User: The target is a thermonuclease family protein, possibly a single domain of it, and the binder is a nanobody. Where do they meet?

Target sequence: MTDETDLYFYKATVRRVVDGDTVDLDVDLGMKCHVHERIRFNNFDAPETYGVKKDSEEYQRGLAAKIELQTLLPVGREVFVKTFKDKTGKYGRYIAQIFTGGINVGEFMVSSGHEK

Starting nanobody: QVQLVESGGGLVQAGGSLRLSCGASGTTSRFESMGWYRQASGKQRELVASINSKGTAYYADSVKGRFTISRDNAKNTVYLQMNSLKPEDTAVYYCKALLMTRTDLPPYWGQGTQVTVSS

Co-folded model of the target and the binder:
């Protein structure tokens, strides 16, 4: 029996890392249907790089987060994404968790010291 | 210049243990995170375990319960105790360290150490 925790769980391919907590994915919805979606982590919030000075600590920490995320999620890597469509900006980004290689990526980013 | 050097790799039979070490030199700054990635032949590099400066550790599901990461901040050294090794653990293991005071450079990587687990 499938319970509610199995809903909204999709295979996807990394298209690019946008910033330390935002990833563009090619999401396989099944039935030969694919969508390109911008995903923000529901369980991790990176320091900002947009609208902050490049010599600031916040910018530097945000860039470090982006670099780490790019290492985990290179272009073309297969991932699984669990989405929470009822949360944020239906015209901007979906809130989600991303999994690869048995790793919850958002949890990893927190444990690595990248949380805001 | 910062340099990471791994040691402790080798050949071991399934069910055996190895302890990897990675020492950092060329800085007195504390790394924000240190960790281990591995790469099997023909595959992409994958995270194995990481540990932050406060001692909080994260493990890939494939190694939870078998591997333990630890660090010695006074020595800028990270360790990976690998128990109950399986043939699928065969890979080159790379030490990685992130120095948060200089974030405009790539993370530091070691040269890698081969771990081979025979059945």
């Amino acid at each position: 029996m499938t319970d509610e925790t199995d809903l909204y769980f999709y295979k996807a391919t990394v298209r690019r890392v946008v910033d330390g907590d935002t990833v563009d994915l090619d999401v396989d919805l099944g039935m030969k249907c694919h969508v390109h979606e911008r995903i923000r982590f529901n369980n991790f919030d990176a320091p900002e790089t947009y609208g902050v000075k490049k010599d600031s600590e916040e910018y530097q920490r945000g860039l470090a987060a982006k670099i780490e995320l790019q290492t985990l999620l290179p272009v073309g890597r297969e991932v699984f994404v669990k989405t929470f469509k009822d949360k944020t900006g239906k015209y901007g980004r979906y809130i989600a968790q991303i999994f690869t290689g048995g790793i919850n990526v958002g949890e990893f980013m927190v444990s690595s010291g990248h949380e805001k | 210049q910062v340099q990471l050097v791994e040691s402790g790799g080798g050949l071991v039979q399934a069910g055996g243990s190895l302890r990897l070490s990675c020492g950092a030199s060329g800085t007195t700054s504390r790394f924000e995170s240190m960790g281990w990635y591995r790469q099997a032949s023909g595959k992409q590099r994958e995270l194995v375990a990481s540990i932050n400066s406060k001692g909080t550790a994260y493990y890939a599901d494939s190694v939870k319960g078998r591997f333990t990461i630890s660090r010695d901040n006074a020595k800028n050294t990270v360790y990976l105790q690998m128990n109950s090794l399986k043939p699928e653990d065969t890979a080159v293991y790379y030490c990685k360290a992130l120095l948060m005071t200089r974030t405009d450079l790539p993370p530091y990587w070691g040269q890698g150490t081969q771990v081979t687990v025979s059945s």

Model: The site spans two helical stretches of the target, around Gln60 to Leu72 and Glu107 to Ser112, plus nearby loops and a strand carrying Arg77. The nanobody meets it with framework residues and all three CDR loops. Numbering is sequential along each chain, with no antibody scheme. Every structure and binding effect discussed here is computed rather than measured.

User: The first candidate changes CDR3's Pro106, which has no stable contact with the target. With Pro106Gly, is binding tightened or loosened?

Model: Tightened, by the look of the prediction. Gly106 only grazes target Ile67, but nanobody Ser33 leaves target Ser112 and replaces nanobody Tyr37 in hydrogen bonding to target Glu68. Nanobody Asn52 and Thr56 gain contact with target Ser112 and Ser111, respectively. A more flexible loop may let the interface resettle. This becomes the parent sequence, the best so far, on which later changes are made.

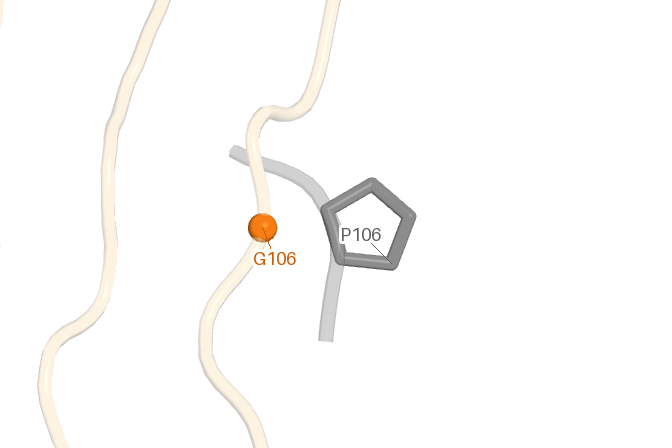
Pro106Gly has no target residue near enough to draw; close-ups show old side chains in gray, new ones in orange and target residues in blue. Here and below, any dashes link polar atoms that lie close in one sampled model; the description keeps to bonds found in a majority of the models.

User: Asn52 in CDR2 hydrogen bonds to the target's Ser111 backbone and rests against its Ser112. Tell me if Asn52Ser compromises binding.

Model: Yes, predicted binding is compromised. Serine still touches target Ser112 but loses the hydrogen bond, probably for lack of reach. The backbone bond between nanobody Asp61 and target Gly102 also goes.

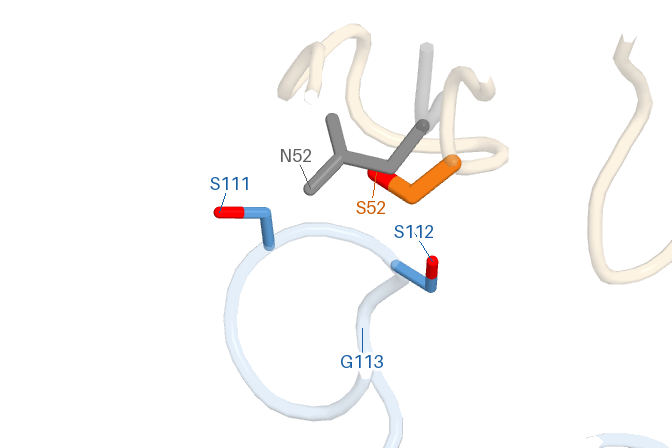
Asn52Ser is shown with target Ser111, Ser112 and Gly113.

User: Ser33 in CDR1 hydrogen bonds to target Glu68. Does Ser33Leu cost us anything in binding?

Model: Yes, much of the predicted binding is lost, and no reliable pose emerges. Leucine's side chain cannot donate that hydrogen bond, and it may crowd the charged glutamate.

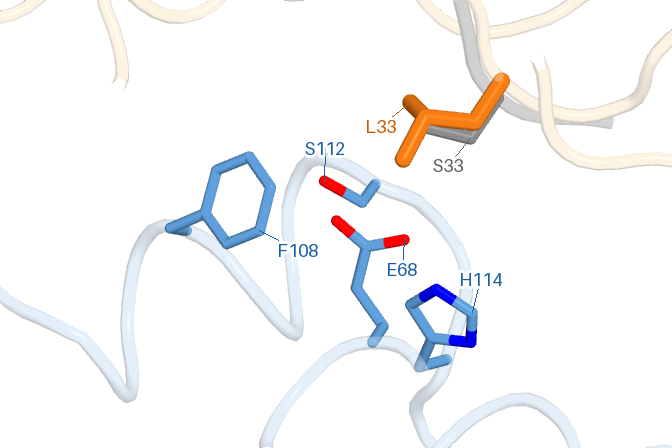
Ser33Leu is shown with target Glu68, Phe108, Ser112 and His114.

User: Could Ser33Phe, putting a ring in place of that same partner of target Glu68, boost affinity?

Model: No, computed affinity falls sharply, and the nanobody's placement is uncertain. As with leucine, added bulk and a missing hydroxyl are plausible causes.

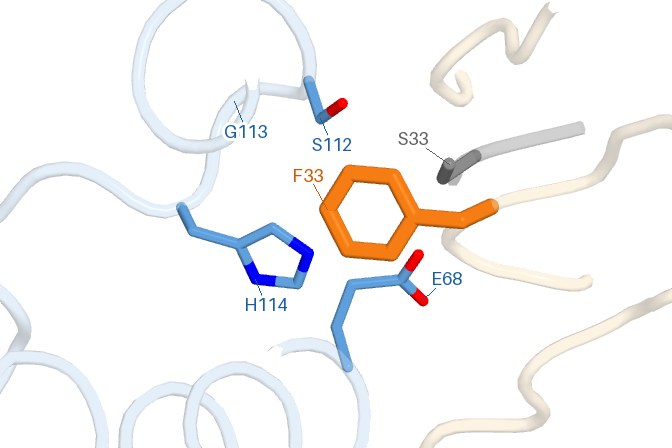
Ser33Phe is shown with target Glu68, Ser112, Gly113 and His114.

User: Lys96 in CDR3 forms a salt bridge with target Glu68. Does Lys96Thr tighten binding or loosen it?

Model: It loosens it greatly in the prediction, leaving no trustworthy complex. Threonine is short and neutral, so the glutamate presumably loses its countercharge.

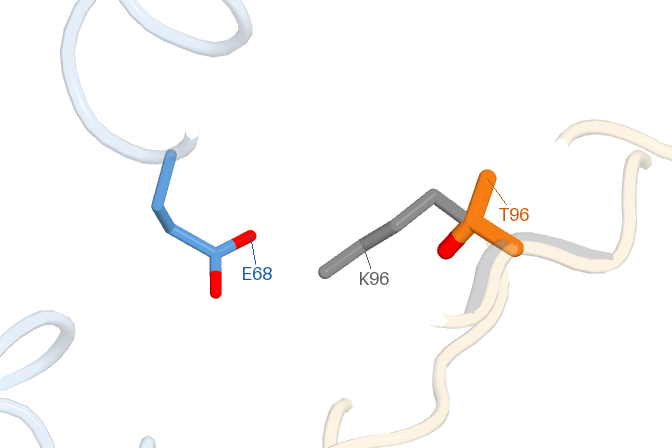
Lys96Thr is laid onto the parent's pose beside target Glu68.

User: Lys96Arg keeps a positive charge where the lysine pairs with target Glu68. Tell me if it compromises binding.

Model: Yes, modelled binding is weaker. Arginine retains the salt bridge and touches target Thr71, but nanobody Leu98 loses contact with target Ala64 and Glu68. Charge alone seems insufficient, as the larger group may disturb neighboring packing.

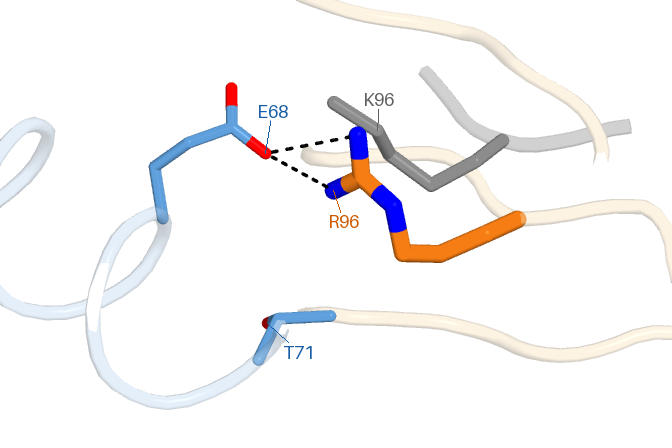
Lys96Arg is shown with target Glu68 and Thr71.

User: Tyr58 in CDR2 lies against the target's Ile103, Glu107, Phe108 and Ser111 and hydrogen bonds to its Asn104 backbone. Does Tyr58Phe cost us anything?

Model: No, it gains predicted binding and is carried into the parent sequence. Phenylalanine keeps the same packing without the hydrogen bond. On this partly hydrophobic patch, that bond may not repay the cost of stripping water from the hydroxyl.

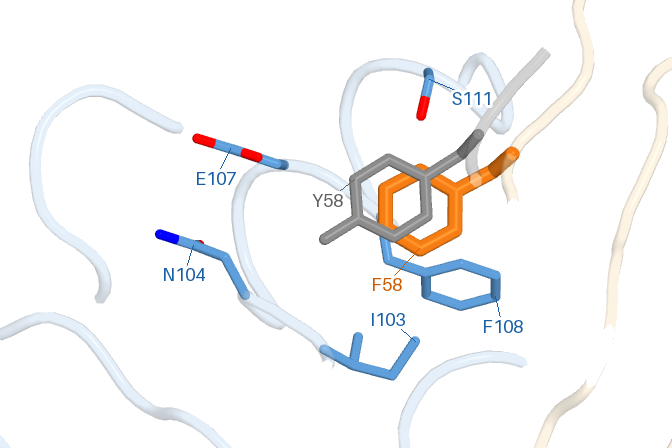
Tyr58Phe is shown with target Ile103, Asn104, Glu107, Phe108 and Ser111.

User: Arg102 in CDR3 just brushes target Asp55 and Gln60. Could Arg102Ser boost affinity?

Model: No, it is expected to stay level, so the parent sequence stands. Serine still skims target Gln60, while nanobody Leu98 loses contact with target Ala64. The arginine's light contacts apparently contribute little.

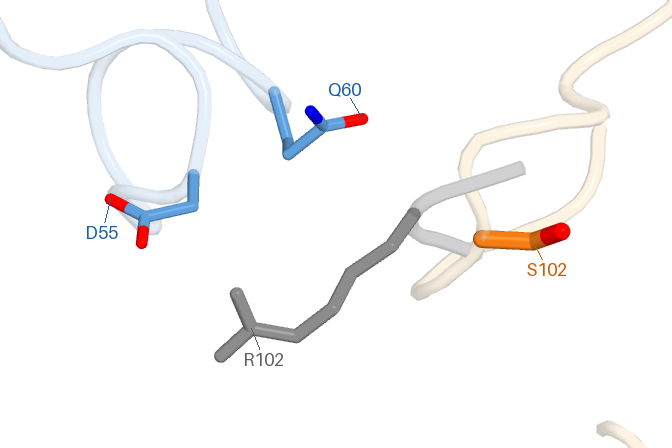
Arg102Ser is shown with target Asp55 and Gln60.

User: Thr56 in CDR2 lightly touches target Ser111. With Thr56Leu, is binding tighter or looser?

Model: Far looser, going by the prediction, with no dependable pose. So faint a contact doesn't explain the loss, though threonine might help shape the loop.

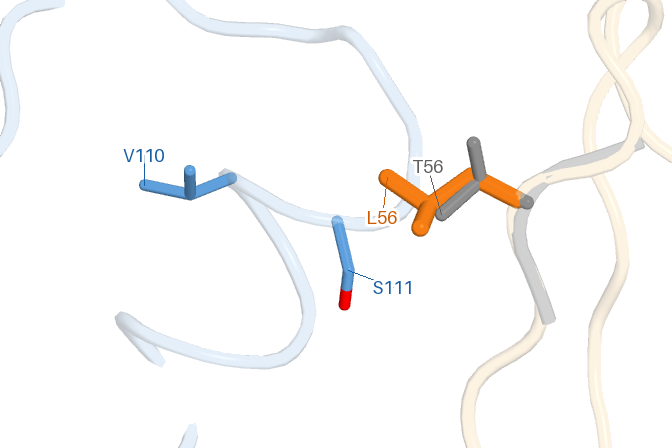
Thr56Leu is laid onto the parent's pose beside target Val110 and Ser111.

User: Nanobody Phe58 sits against target Ile103, Glu107, Phe108 and Ser111. Tell me if Phe58Trp compromises binding.

Model: Yes, predicted binding suffers badly, and no convincing arrangement appears. The patch accommodates tyrosine and favors phenylalanine, so tryptophan's double ring is probably too large.

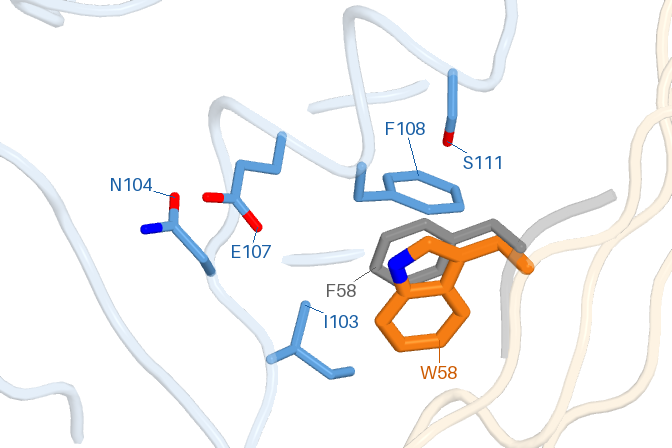
Phe58Trp is shown with target Ile103, Asn104, Glu107, Phe108 and Ser111.

User: Back at nanobody Ser33, which hydrogen bonds to target Glu68, does Ser33Asp cost us binding?

Model: Yes, the computed loss is large, and the binding geometry is unresolved. Aspartate is fairly small, but its negative charge likely repels the glutamate.

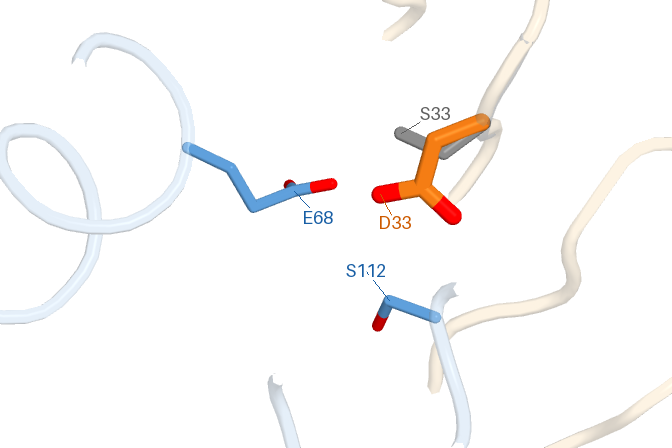
Ser33Asp is laid onto the parent's pose beside target Glu68 and Ser112.

User: Could Lys96Ile, replacing the nanobody's salt bridge to target Glu68 with a hydrophobic side chain, raise affinity?

Model: No, predicted affinity drops steeply, without a credible pose. Like threonine, isoleucine fares far worse than lysine, while arginine does less harm, which suggests that the charge matters.

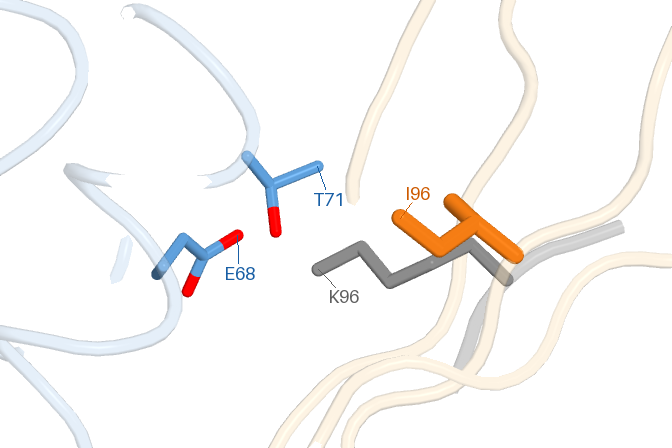
Lys96Ile is shown with target Glu68 and Thr71.

User: Nanobody Arg102 has only glancing contact with target Asp55 and Gln60. With Arg102Asn, is binding tightened or loosened?

Model: Seemingly neither, in the prediction. Asparagine grazes target Gln60, and nanobody Leu98 slips off target Ala64, much as with serine. The charge here looks dispensable.

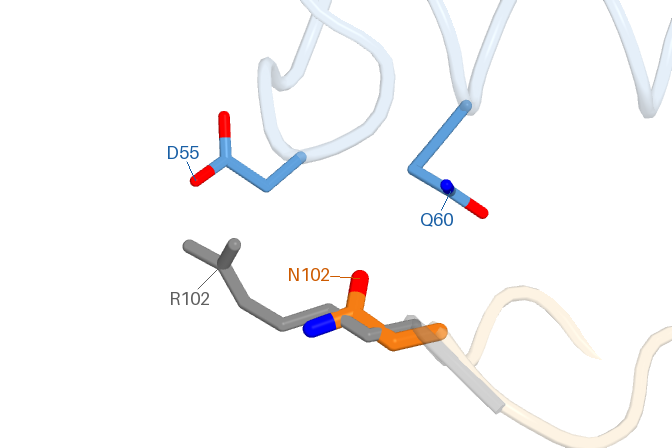
Arg102Asn is shown with target Asp55 and Gln60.

User: Tell me if Arg102Gln, at that same spot beside target Asp55 and Gln60, compromises binding.

Model: No, modelled binding is intact, even though glutamine makes no lasting target contact. That fits a peripheral position. With nothing gained, the parent sequence keeps arginine.

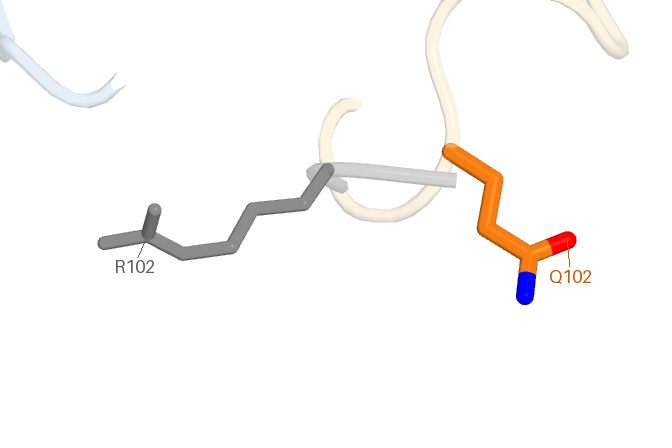
Arg102Gln is shown with the parent laid onto the new pose and no target residue close enough to draw.

User: Tyr59 in CDR2 only grazes target Ile103. Does Tyr59Arg cost us anything?

Model: Yes, a great deal of predicted binding. Arginine brushes target Gly101 instead, and neighboring nanobody Phe58 loses contact with target Glu107. The tyrosine may help position that ring, though these small shifts don't fully explain the drop.

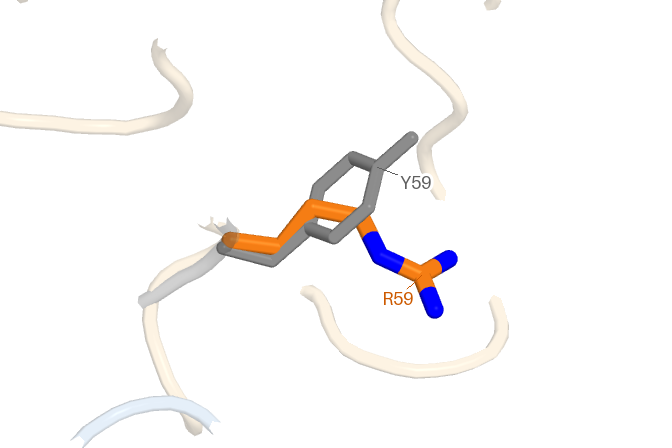
Tyr59Arg is shown with the parent laid onto the new pose and no target residue within drawing range.

User: Glu32 in CDR1 now makes only slight contact with target Ser112. Could Glu32Tyr boost affinity?

Model: Yes, a boost is predicted, and the change joins the parent sequence. Tyrosine settles against target Ala64. Nanobody Gln44 and Lys96 gain packing with target Arg77 and Thr71, respectively, and the backbone of nanobody Thr101 hydrogen bonds to target Gln60. Meanwhile, nanobody Met100 and Pro107 release target Arg61 and Ile67. The benefit may come from covering the helix with a ring, from removing a negative charge near target Glu68, or from both.

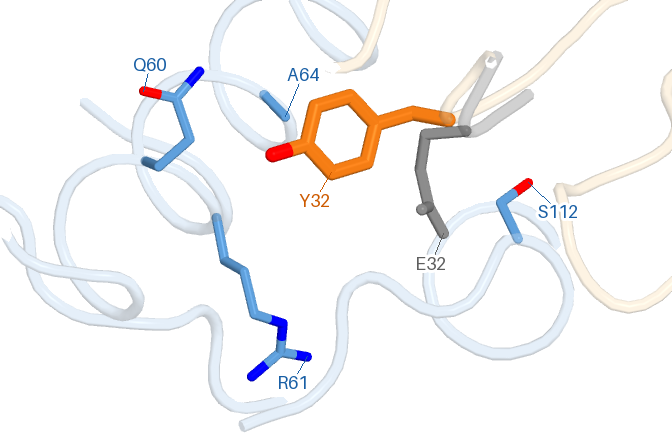
Glu32Tyr is shown with target Gln60, Arg61, Ala64 and Ser112.

User: Thr101 in CDR3 has that backbone bond to target Gln60. Does Thr101Ile tighten or loosen binding?

Model: Neither, as computed, so threonine stays. The bond survives, presumably because it needs no particular side chain. Nanobody Ala60 gains contact with target Ile103, and nanobody Pro107 shifts from target Thr71 to Ile67.

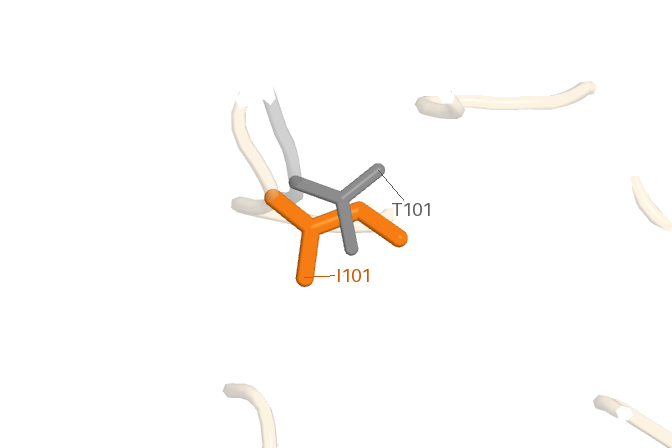
Thr101Ile is shown with no target residue close enough to draw.

User: In this parent sequence, nanobody Arg102 hydrogen bonds to the backbone of target Asp55. Tell me if Arg102Ser compromises binding here.

Model: No, predicted binding holds at about the same level, and the parent sequence is unchanged. Serine gives up the bond and merely brushes target Gln60, so that bond seems to be worth little.

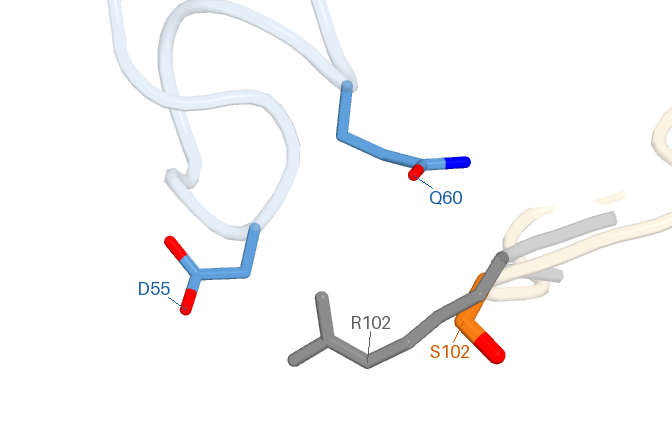
Arg102Ser is shown with target Asp55 and Gln60.

User: Which candidate is best overall?

Model: The one combining Pro106Gly, Tyr58Phe and Glu32Tyr. It is predicted to bind far better than the starting nanobody, and its interface is modelled with confidence.

Final sequence: QVQLVESGGGLVQAGGSLRLSCGASGTTSRFYSMGWYRQASGKQRELVASINSKGTAFYADSVKGRFTISRDNAKNTVYLQMNSLKPEDTAVYYCKALLMTRTDLGPYWGQGTQVTVSS

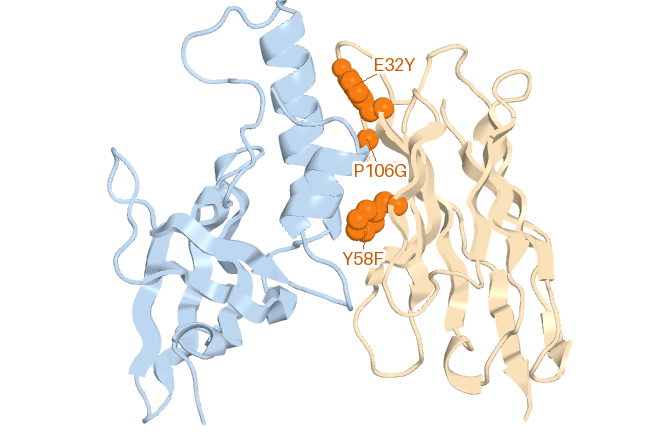
The whole final complex shows the target in pale blue, the nanobody in pale orange and the side chains that differ from the start as orange spheres.

User: What does this target want from a binder?

Model: The predictions favor well-fitted polar partners for target Glu68: a small hydrogen bond donor, serine, at nanobody position 33, and a positive charge at 96, with lysine ahead of arginine. They favor phenylalanine at 58 against the target's Ile103 and Phe108 patch, asparagine at 52 to reach the target backbone, tyrosine at 32 over target Ala64, and glycine at 106, perhaps for flexibility. Nanobody Tyr37, Leu47, Leu98, Leu105 and Trp109 add packing in the model, though no candidate tests them.

In the nanobody, the predictions argue against bulk or negative charge at 33, loss of charge at 96, serine at 52 and tryptophan at 58. Positions 101 and 102 tolerate the changes tried without benefiting. Light contact is no guarantee of such freedom, however: Thr56 and Tyr59 hardly meet the target, yet Thr56Leu and Tyr59Arg both bring large predicted losses.